# Reviewing minibinder edits against metallo-beta-lactamase domain-containing protein 1

The target was metallo-beta-lactamase domain-containing protein 1 from Neoptera, the group that includes most winged insects. The sequence used may represent a single domain.

Target sequence: MDMQDVKVLFDGYSKLEGGDYYANCSCVLIKGPHNVIVDTMTPWDGDKLLNALKEENISCSDINYVVSTHGHSDHTGCNYLFKNAIHIVGFSISHKDKYHTDPDFRNGEHYKINDKIKVIPTPGHTLQDVSVIVETDKGVLAVTGDLFEKFDDLDNEYIWLSAGSDSESLQRENRMKILKMADFIVPGHGTMFEVPKKYK

The starting binder was a helical minibinder of 83 residues: QRLSDAEIAERLEALLRRVYSAAGKDESSLATIARHIAGAPLAEQVAQFLVIVANAMQRMPNPSEEMARELRELREAWREARQ

Folding the sequences together gives this model.
């Protein structure tokens, strides 16, 4: 699904095979008055991320914000490429070595990037996860990281439970909050999906 | 003595239950996990439990040495069964 000014550069995936877990995250570029990248995959993905940005006519220095939905290694791996950006890594907000104390995500405050883009706290998978909420030409998009693993976890909660959860009750609560407000979700390890009408 | 896949799966489930109890985690979520895994072949049940127990223990602030040792022993027993 294509949306003006939003590009899913890479679809996330995960699988359990032979007692090992294989995964990489969704990586999303939001272009506009502020250029935002949400989740930067692994350190091994730097070249493919740079090539994808080049195809979008975006240099690393053009990125104003890097948002990591949470601090796991497959969501933060290429953050180092974006030296000019403000970095929002879970509840941690910094620019270079300066850490900002506002907004306070722990108290439910939001980070407003602009009139169309905000970062909100959605803990559960970790206690410090955030989601990026984007108003698009097709409706409200939520880029959630591992709050949602993939579409199938809507009807099979084993999928997100087996991936790990710091608090199942918080994760359920924030999953329902997102399902009520969003028209589309980019999950952490699957393709973008339209929210079924039954959650509205 | 080599453990069967069924014995390994049973012990991993028991270990997961101990982790959930010690961490104060949601019992209905544990039941969902166990019910889903029971529908898979035994070798796959072991593989799924190994990952899930490991993930749950990593999220515990203070896992016991006994839990950690048991996971290592069960993982090793499973690897030996695959040789």
């Amino acid at each position: 699904m294509d949306m003006q000014d939003v590009k899913v550069l890479f679809d996330g995936y995960s699988k359990l095979e032979g007692g090992d877990y294989y995964a990489n995250c969704s990586c999303v570029l939001i272009k506009g008055p502020h250029n935002v990248i949400v989740d930067t995959m692994t350190p091994w993905d730097g070249d493919k991320l740079l090539n994808a940005l080049k195809e979008e006519n975006i240099s690393c220095s053009d990125i104003n914000y890097v948002v990591s939905t949470h601090g796991h290694s497959d969501h933060t791996g290429c953050n180092y490429l974006f030296k000019n950006a403000i970095h929002i890594v879970g509840f941690s907000i910094s620019h270079k070595d300066k850490y900002h104390t506002d907004p306070d995500f722990r108290n439910g405050e939001h980070y407003k990037i602009n009139d169309k883009i905000k970062v909100i706290p959605t803990p559960g998978h970790t206690l410090q996860d955030v989601s990026v909420i984007v108003e698009t030409d097709k409706g409200v998009l939520a880029v959630t990281g591992d709050l949602f693993e993939k579409f199938d976890d809507l009807d099979n909660e084993y999928i997100w439970l087996s991936a790990g959860s710091d608090s199942e009750s918080l994760q359920r609560e924030n999953r329902m909050k997102i399902l009520k407000m969003a028209d589309f979700i980019v999950p952490g390890h699957g393709t973008m999906f339209e929210v079924p009408k039954k959650y509205k | 003595q080599r453990l069967s896949d069924a014995e390994i799966a049973e012990r991993l489930e028991a270990l997961l239950r101990r982790v959930y109890s010690a961490a104060g985690k949601d019992e209905s979520s544990l039941a969902t996990i166990a019910r889903h895994i029971a529908g898979a072949p035994l070798a796959e049940q072991v593989a799924q439990f190994l990952v899930i127990v490991a993930n749950a223990m990593q999220r515990m602030p203070n896992p016991s040495e006994e839990m950690a040792r048991e996971l290592r022993e069960l993982r090793e027993a499973w690897r030996e069964a695959r040789q």

The site combined a helical stretch of the target, bearing Tyr158, Leu161 and Ser162, with a loop leading to the acidic Asp166 and Glu168. Leu16 and a glycine-rich turn lay alongside. All structures and binding outcomes described here were computed, and none was measured.

Every edit was made to the binder, and each variant was built from the current lead, initially the starting design.

## Aspartate 5 to phenylalanine and alanine 40 to leucine

Neither Asp5, in helix 1, nor Ala40, in a loop, had a lasting contact with the target. Judged against the starting design, the variant's predicted hold was firmer, and it became the current lead. The new side chains made no lasting contact either, so the interface did not explain the gain.

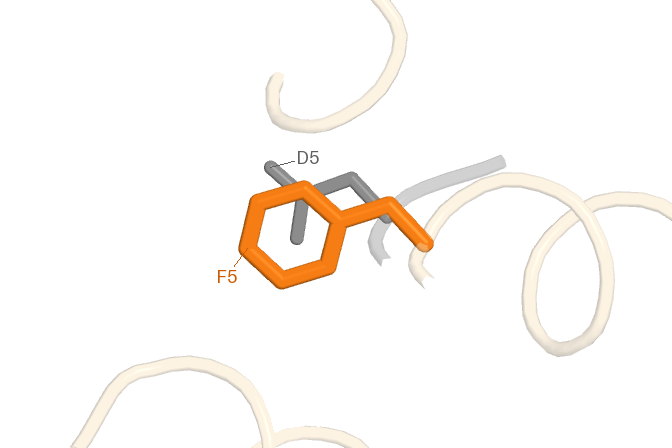
Aspartate 5 to phenylalanine, with no target residue near enough to draw; close-ups show old side chains in gray, new ones in orange and target residues in blue. The close-ups each come from a single predicted structure, whose polar contacts are dashed; a bond that most other predictions lack is treated as absent in the text.

## Alanine 47 to leucine and isoleucine 52 to leucine

In helix 3, Ala47 grazed the target's Gly18 and Gly19, while Ile52 rested against its Tyr158 and Ser162. All told, the variant was predicted to bind far more weakly and was dropped. Leu47 only brushed Gly19, Leu52 kept Ser162 alone, and the binder's Gln48 lost target Leu16. Extra bulk at 47 or altered branching at 52 may have unsettled the helix.

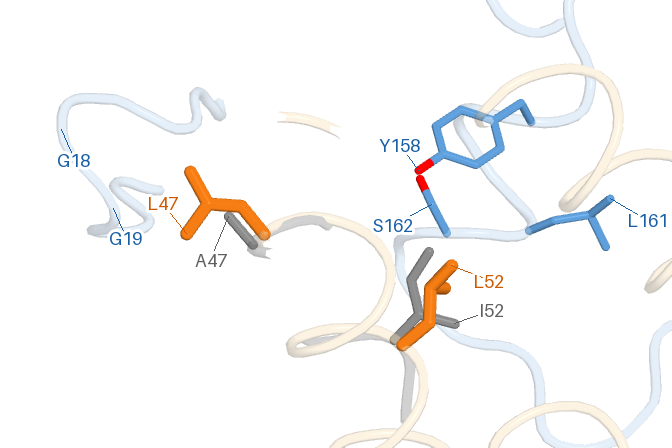
Isoleucine 52 to leucine and alanine 47 to leucine, with target Gly18, Gly19, Tyr158, Leu161 and Ser162.

## Aspartate 26 to asparagine and glutamine 48 to asparagine

The loop residue Asp26 touched target Glu168 and formed a salt bridge with Arg172. Gln48, in helix 3, touched target Leu16 and hydrogen-bonded to Tyr158. When these edits entered the current lead, predicted binding weakened, so neither was kept. Asn26 traded the salt bridge for a backbone hydrogen bond to Glu168, and the shorter Asn48 held Tyr158 but missed Leu16. Either loss could have mattered.

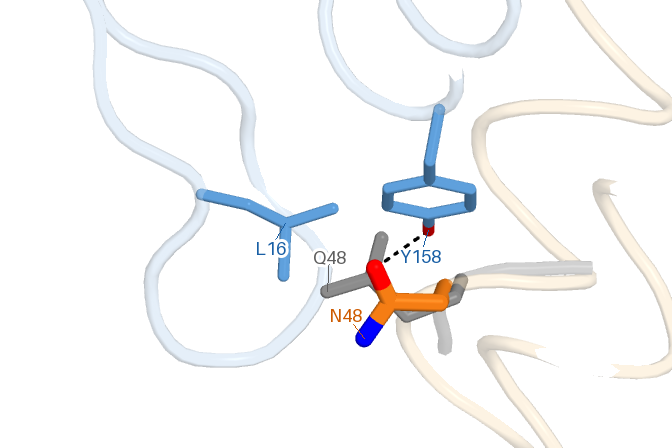
Glutamine 48 to asparagine, with target Leu16 and Tyr158.

## Asparagine 55 to valine and arginine 59 to phenylalanine

Further along helix 3, Asn55 skimmed target Ser162 and Ala163. Arg59 lay along the target's Gly164 and Ser165, hydrogen-bonded to its His125 backbone and paired with Asp166. Against the current lead, the modelled hold was looser, and the variant was set aside. Val55 met Ala163, and Phe59 touched Arg59's partners plus target His72, but without polar bonds. The binder's Tyr20 also lost its hydrogen bond to target Glu168. Nonpolar contact apparently could not replace these interactions.

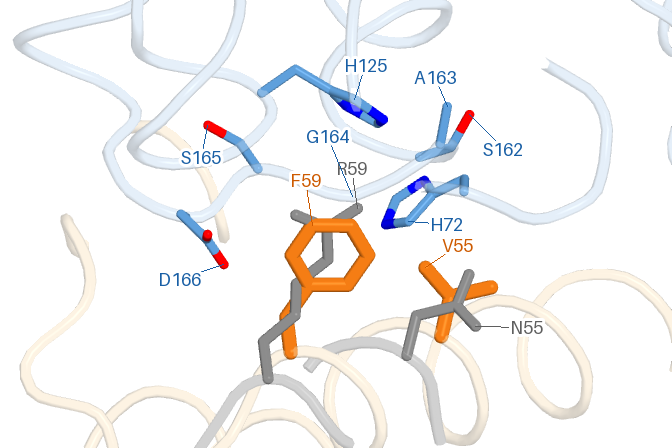
Arginine 59 to phenylalanine and asparagine 55 to valine, with target His72, His125 and Ser162 through Asp166.

## Tyrosine 20 to histidine, isoleucine 33 to alanine and arginine 82 to tyrosine

Tyr20, in helix 1, hydrogen-bonded to target Glu168. Ile33, in helix 2, covered target Tyr158 and Leu161, and Arg82, in helix 4, grazed target Gly18. Overall, the variant was predicted to bind much more weakly and was discarded. It could not be placed reliably on the target. Losing tyrosine's reach or isoleucine's hydrophobic bulk was a plausible cause.

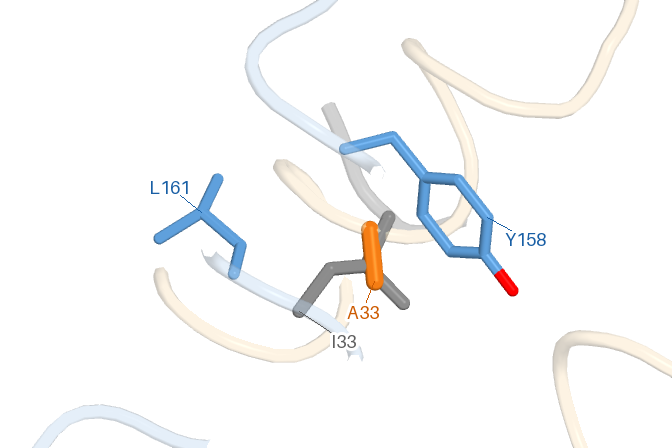
Isoleucine 33 to alanine, with target Tyr158 and Leu161.

## Lysine 25 to tyrosine and glutamine 48 to arginine

The loop residue Lys25 paired with target Glu168 and hydrogen-bonded to the Ser165 backbone, while Gln48 spanned target Leu16 and Tyr158. With these edits, computed binding fell sharply, and the current lead stayed. No dependable binding arrangement emerged. Tyrosine could not supply lysine's charge, and arginine may have been too long for position 48.

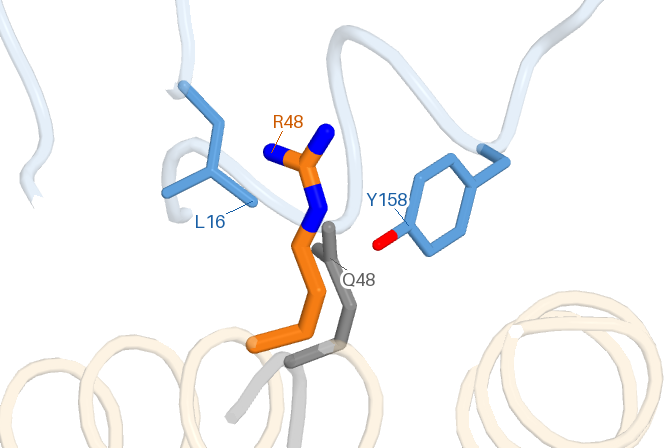
Glutamine 48 to arginine, with target Leu16 and Tyr158.

## Valine 19 to alanine and isoleucine 52 to threonine

Val19, in helix 1, had no stable target contact, and Ile52 touched target Tyr158 and Ser162. Compared with the current lead, the predicted hold was looser, and the pair was rejected. Ala19 stayed clear of the target, and Thr52 kept only Ser162. The binder's Asn55 gained hydrogen bonds to the target backbone at Ser162 and Ala163, its Val51 moved from target Leu16 and Gly19 to Tyr21, and its Asp26 left target Glu168. That shift, or poorer internal packing around Ala19, may have cost more than the new bonds gave.

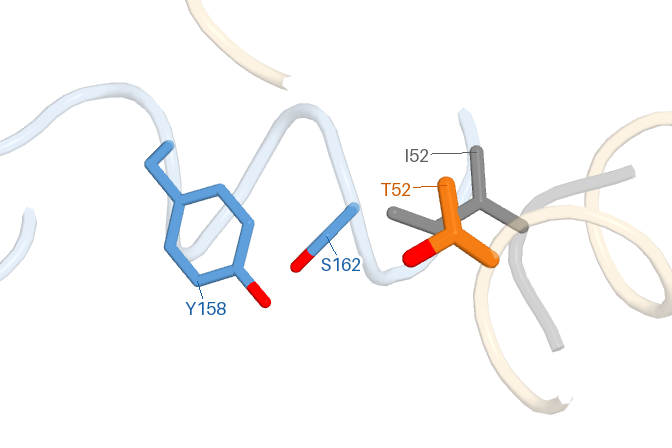
Isoleucine 52 to threonine, with target Tyr158 and Ser162.

## Valine 51 to methionine and arginine 59 to lysine

Val51, in helix 3, sat against target Leu16 and Gly19, and Arg59 linked target His125 to the loop ending at Asp166. On balance, the variant was expected to bind more weakly and was not retained. Met51 touched target Tyr21 instead, while Lys59 preserved only the Asp166 salt bridge. Keeping the charge seemed insufficient when the surrounding fit changed.

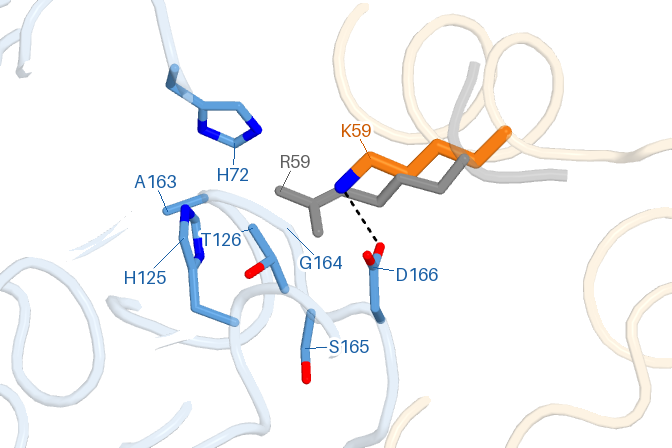
Arginine 59 to lysine, with target His72, His125, Thr126 and Ala163 through Asp166.

## Lysine 25 to arginine, isoleucine 33 to leucine and glutamine 48 to aspartate

Lys25 engaged target Ser165 and Glu168, Ile33 covered target Tyr158 and Leu161, and Gln48 reached target Leu16 and Tyr158. When all three were replaced, predicted binding was essentially unchanged, and the current lead stood. Arg25 reproduced lysine's bonds, Leu33 added target Ser162, and Asp48 kept the Tyr158 hydrogen bond without Leu16. Conserved chemistry probably explained the tie, though gains and losses could have cancelled.

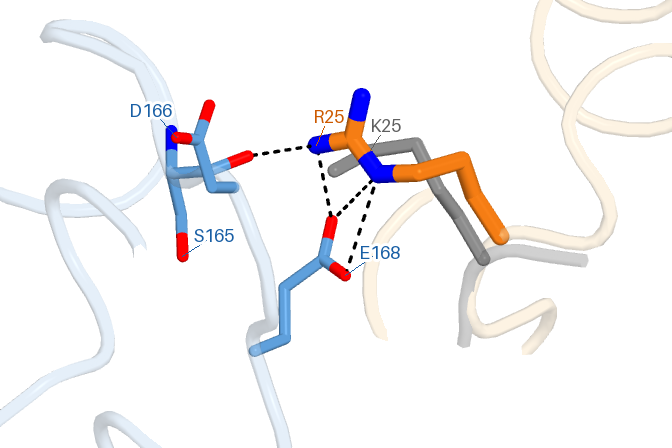
Lysine 25 to arginine, with target Ser165, Asp166 and Glu168.

## Serine 29 to asparagine, threonine 32 to isoleucine and histidine 36 to tyrosine

Along helix 2, Ser29 touched target Leu161 and Glu168 and hydrogen-bonded to Arg172. Thr32 touched target Leu161 and hydrogen-bonded to Glu157, and His36 leaned on target Tyr158. Judged against the current lead, the modelled hold was firmer, and this variant took its place.

Asn29 added a hydrogen bond to Glu168, as suits an amide that can both donate and accept. Ile32 gave up Glu157 but offered Leu161 a nonpolar partner, and Tyr36 extended to target Asn156. The binder's Trp78 gained target Gly18, while its Asp26 lost both Glu168 and Arg172. The credit could not be divided among the edits.

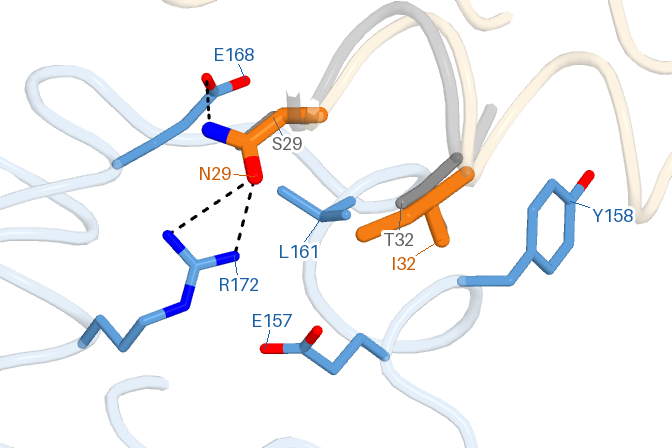
Serine 29 to asparagine and threonine 32 to isoleucine, with target Glu157, Tyr158, Leu161, Glu168 and Arg172.

## Tyrosine 36 to glutamine, alanine 47 to tryptophan and isoleucine 52 to glutamate

Tyr36 lay against target Asn156 and Tyr158, Ala47 brushed target Gly19, and Ile52 touched target Tyr158 and Ser162. All told, the variant was predicted to bind far more weakly and was dropped. Its position on the target was uncertain. Removing a ring, crowding the glycine turn or burying a charge could each have been responsible.

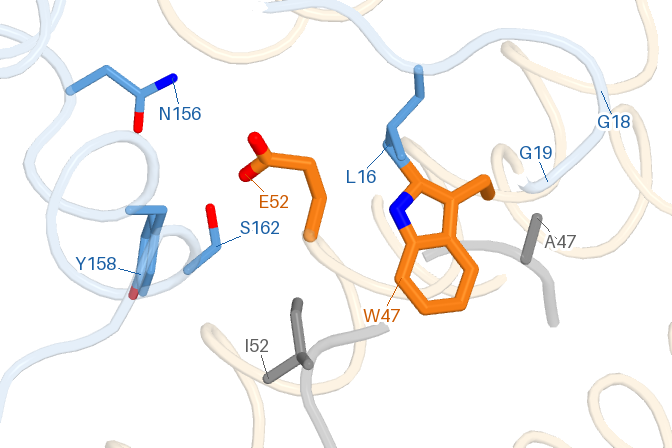
Alanine 47 to tryptophan and isoleucine 52 to glutamate, with target Leu16, Gly18, Gly19, Asn156, Tyr158 and Ser162.

## Asparagine 29 to serine, isoleucine 32 to aspartate and tyrosine 36 to histidine

Asn29 bonded to target Glu168 and Arg172, Ile32 touched target Leu161, and Tyr36 covered target Asn156 and Tyr158. When these edits were introduced, computed binding weakened greatly, so they were discarded. Ser29, His36 and the binder's Asp26 resumed their earlier contacts, while its Tyr20 lost packing against Glu168. Asp32 sat close to the like-charged target Glu157. Since the other two edits merely restored starting residues, repulsion probably deepened the loss.

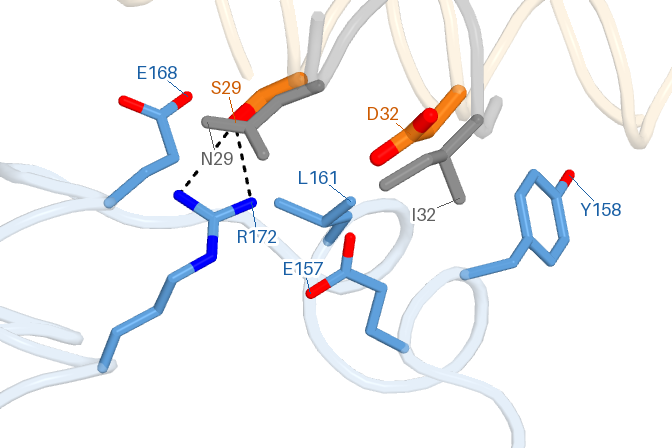
Asparagine 29 to serine and isoleucine 32 to aspartate, with target Glu157, Tyr158, Leu161, Glu168 and Arg172.

## Glutamine 48 to histidine and isoleucine 52 to leucine

Gln48 touched target Leu16 and bonded to Tyr158, while Ile52 met target Tyr158 and Ser162. Beside the current lead, the variant's predicted hold was looser, and it was not kept. His48 added packing against Tyr158, and Leu52 retained both partners, although the binder's Tyr20 stopped resting against target Glu168. These contacts did not readily explain the decline.

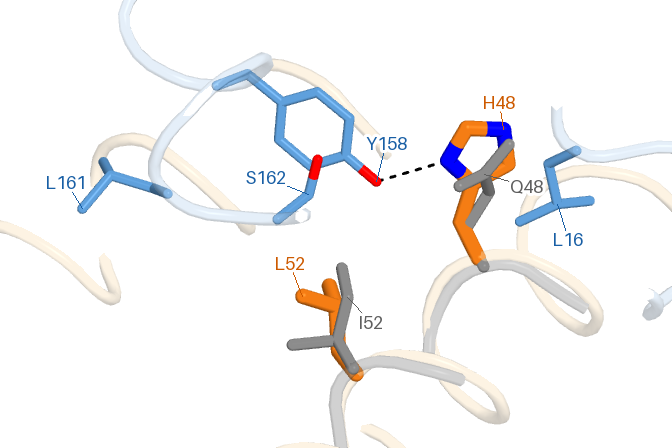
Glutamine 48 to histidine and isoleucine 52 to leucine, with target Leu16, Tyr158, Leu161 and Ser162.

## Glutamine 48 to histidine and isoleucine 52 to threonine

Gln48 again started against target Leu16 and Tyr158, and Ile52 against target Tyr158 and Ser162. Overall, this variant was predicted to bind more strongly and became the current lead. His48 touched Leu16 and Tyr158 and kept the hydrogen bond, while Thr52 touched only Ser162. The binder's Asn55 bonded to the Ser162 backbone and met target Ala163. Its Ala47 gained Leu16, and its Trp78 lost target Gly18.

Only position 52 differed from the preceding variant, so threonine outperformed leucine alongside His48. Its smaller size may have let Asn55 approach the target, as in the earlier threonine variant. That variant's decline suggested that the benefit depended on the accompanying edits.

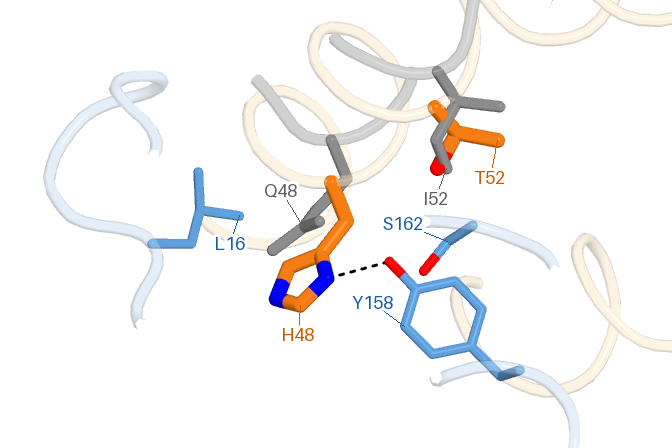
Glutamine 48 to histidine and isoleucine 52 to threonine, with target Leu16, Tyr158 and Ser162.

## Threonine 52 to isoleucine and arginine 59 to serine

Thr52 touched target Ser162, and Arg59 engaged target His125, Gly164, Ser165 and Asp166. With these edits, modelled binding weakened, and the current lead remained. Ile52 recovered target Tyr158, but Ser59 merely touched Asp166, and the binder's Val51 lost target Leu16. Serine's lack of reach and charge was a likely contributor.

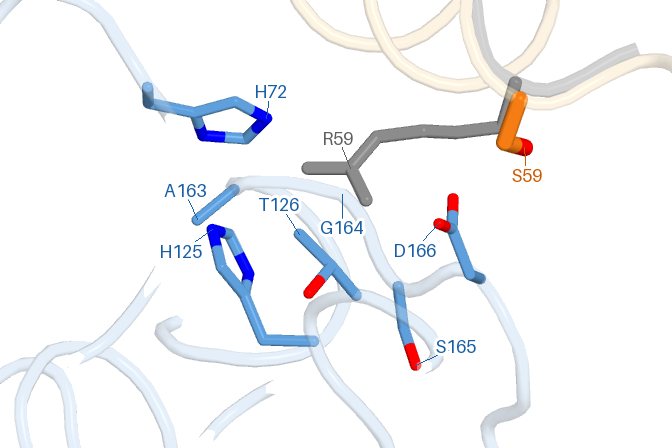
Arginine 59 to serine, with target His72, His125, Thr126 and Ala163 through Asp166.

## Lysine 25 to phenylalanine, threonine 52 to valine and arginine 59 to lysine

Lys25 bonded to target Ser165 and Glu168, Thr52 met target Ser162, and Arg59 bridged target His125 and Asp166. Against the current lead, the predicted hold was much looser, and the variant was rejected. Val52 added target Tyr158, and this time Lys59 reproduced arginine's contacts. Phe25, however, only grazed Glu168, making the lost bonds at position 25 the likeliest cause.

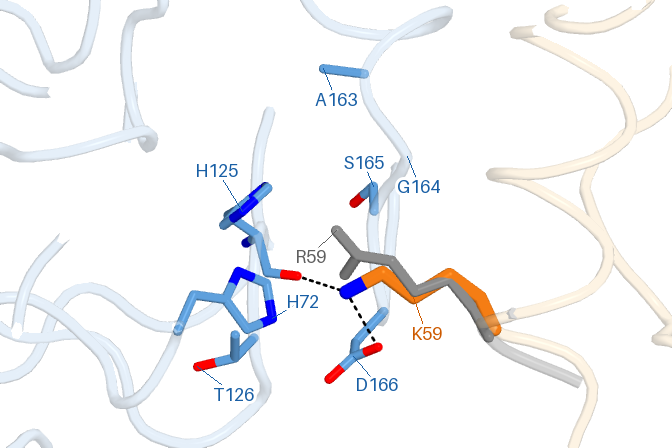
Arginine 59 to lysine, with target His72, His125, Thr126 and Ala163 through Asp166.

## Asparagine 29 to methionine and alanine 47 to valine

Asn29 touched target Leu161 and hydrogen-bonded to Glu168 and Arg172, while Ala47 rested on target Leu16. All told, the variant was expected to bind far more weakly and was set aside. Met29 touched the same residues without hydrogen bonds, and Val47 added target Gly19. The binder's Tyr20 lost Glu168 and its Val51 lost Leu16. Leaving charged groups with fewer partners, or crowding helix 3, probably hurt.

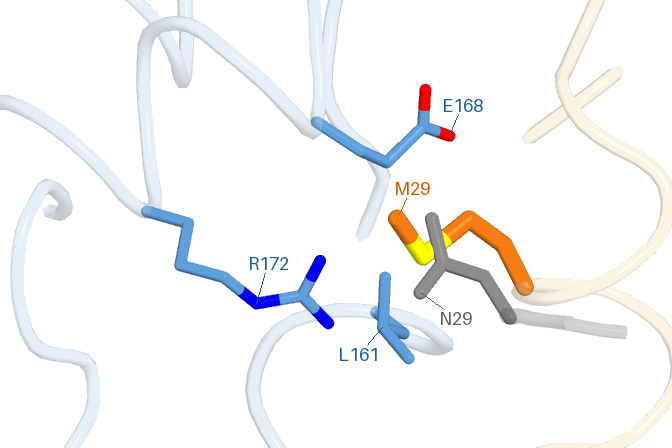
Asparagine 29 to methionine, with target Leu161, Glu168 and Arg172.

## Tyrosine 20 to aspartate and tyrosine 36 to tryptophan

Tyr20 touched and hydrogen-bonded to target Glu168, and Tyr36 covered target Asn156 and Tyr158. When both were replaced, predicted binding dropped steeply, and neither edit was kept. The variant had no trustworthy placement on the target. Asp20 may have repelled Glu168, or tryptophan may have been too bulky.

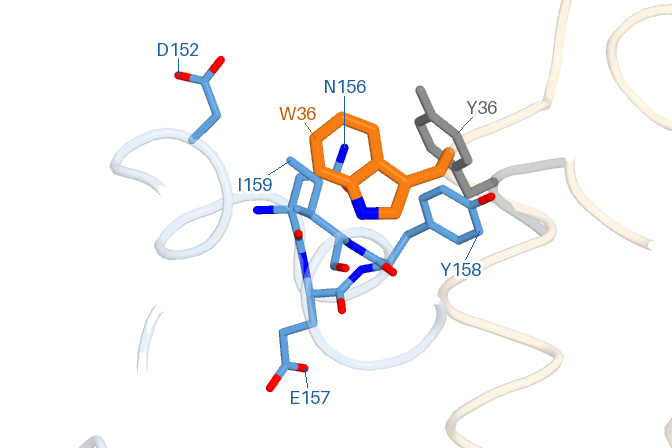
Tyrosine 36 to tryptophan, laid onto the earlier design's pose, with target Asp152 and Asn156 through Ile159.

## The final design and what the target wants

The best design carried Phe5, Asn29, Ile32, Tyr36, Leu40, His48 and Thr52. It was predicted to bind far better than the starting design, with a confidently modelled interface.

Final sequence: QRLSFAEIAERLEALLRRVYSAAGKDESNLAIIARYIAGLPLAEQVAHFLVTVANAMQRMPNPSEEMARELRELREAWREARQ

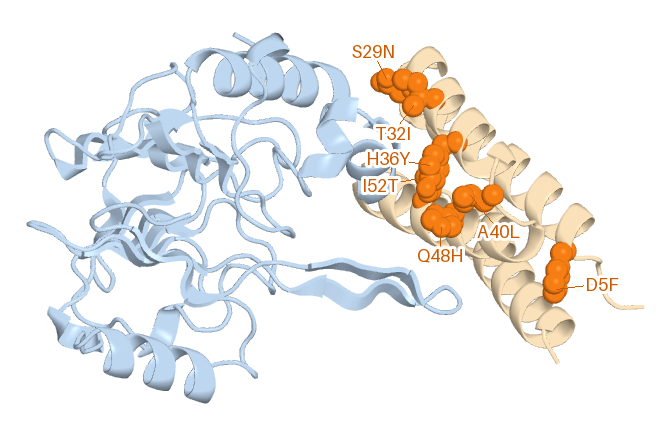
The final complex, with the target in pale blue, the binder in pale orange and side chains that differ from the start as orange spheres.

The predictions favored a hydrophobic face on binder helix 2, with Ile32, Ile33, Tyr36 and Ile37 covering the target's Tyr158 and Leu161. On binder helix 3, they favored compact Ala47 and Val51 against target Leu16, and a hydrogen-bonding residue at 48 for target Tyr158. There, histidine worked together with a small Thr52, with Asn55 reaching the target backbone.

Around this center, the predictions favored polar partners for the target's charges: lysine or arginine at binder position 25 and Tyr20 for Glu168, Asn29 between Glu168 and Arg172, and Arg59 for Asp166 and the His125 backbone. They disfavored acidic residues at binder positions 20, 32 and 52, larger residues at 47, leucine at 52, and uncharged or nonpolar replacements for the salt bridges and hydrogen bonds at 25, 29 and 59. Because every variant combined edits, these preferences remained inferences.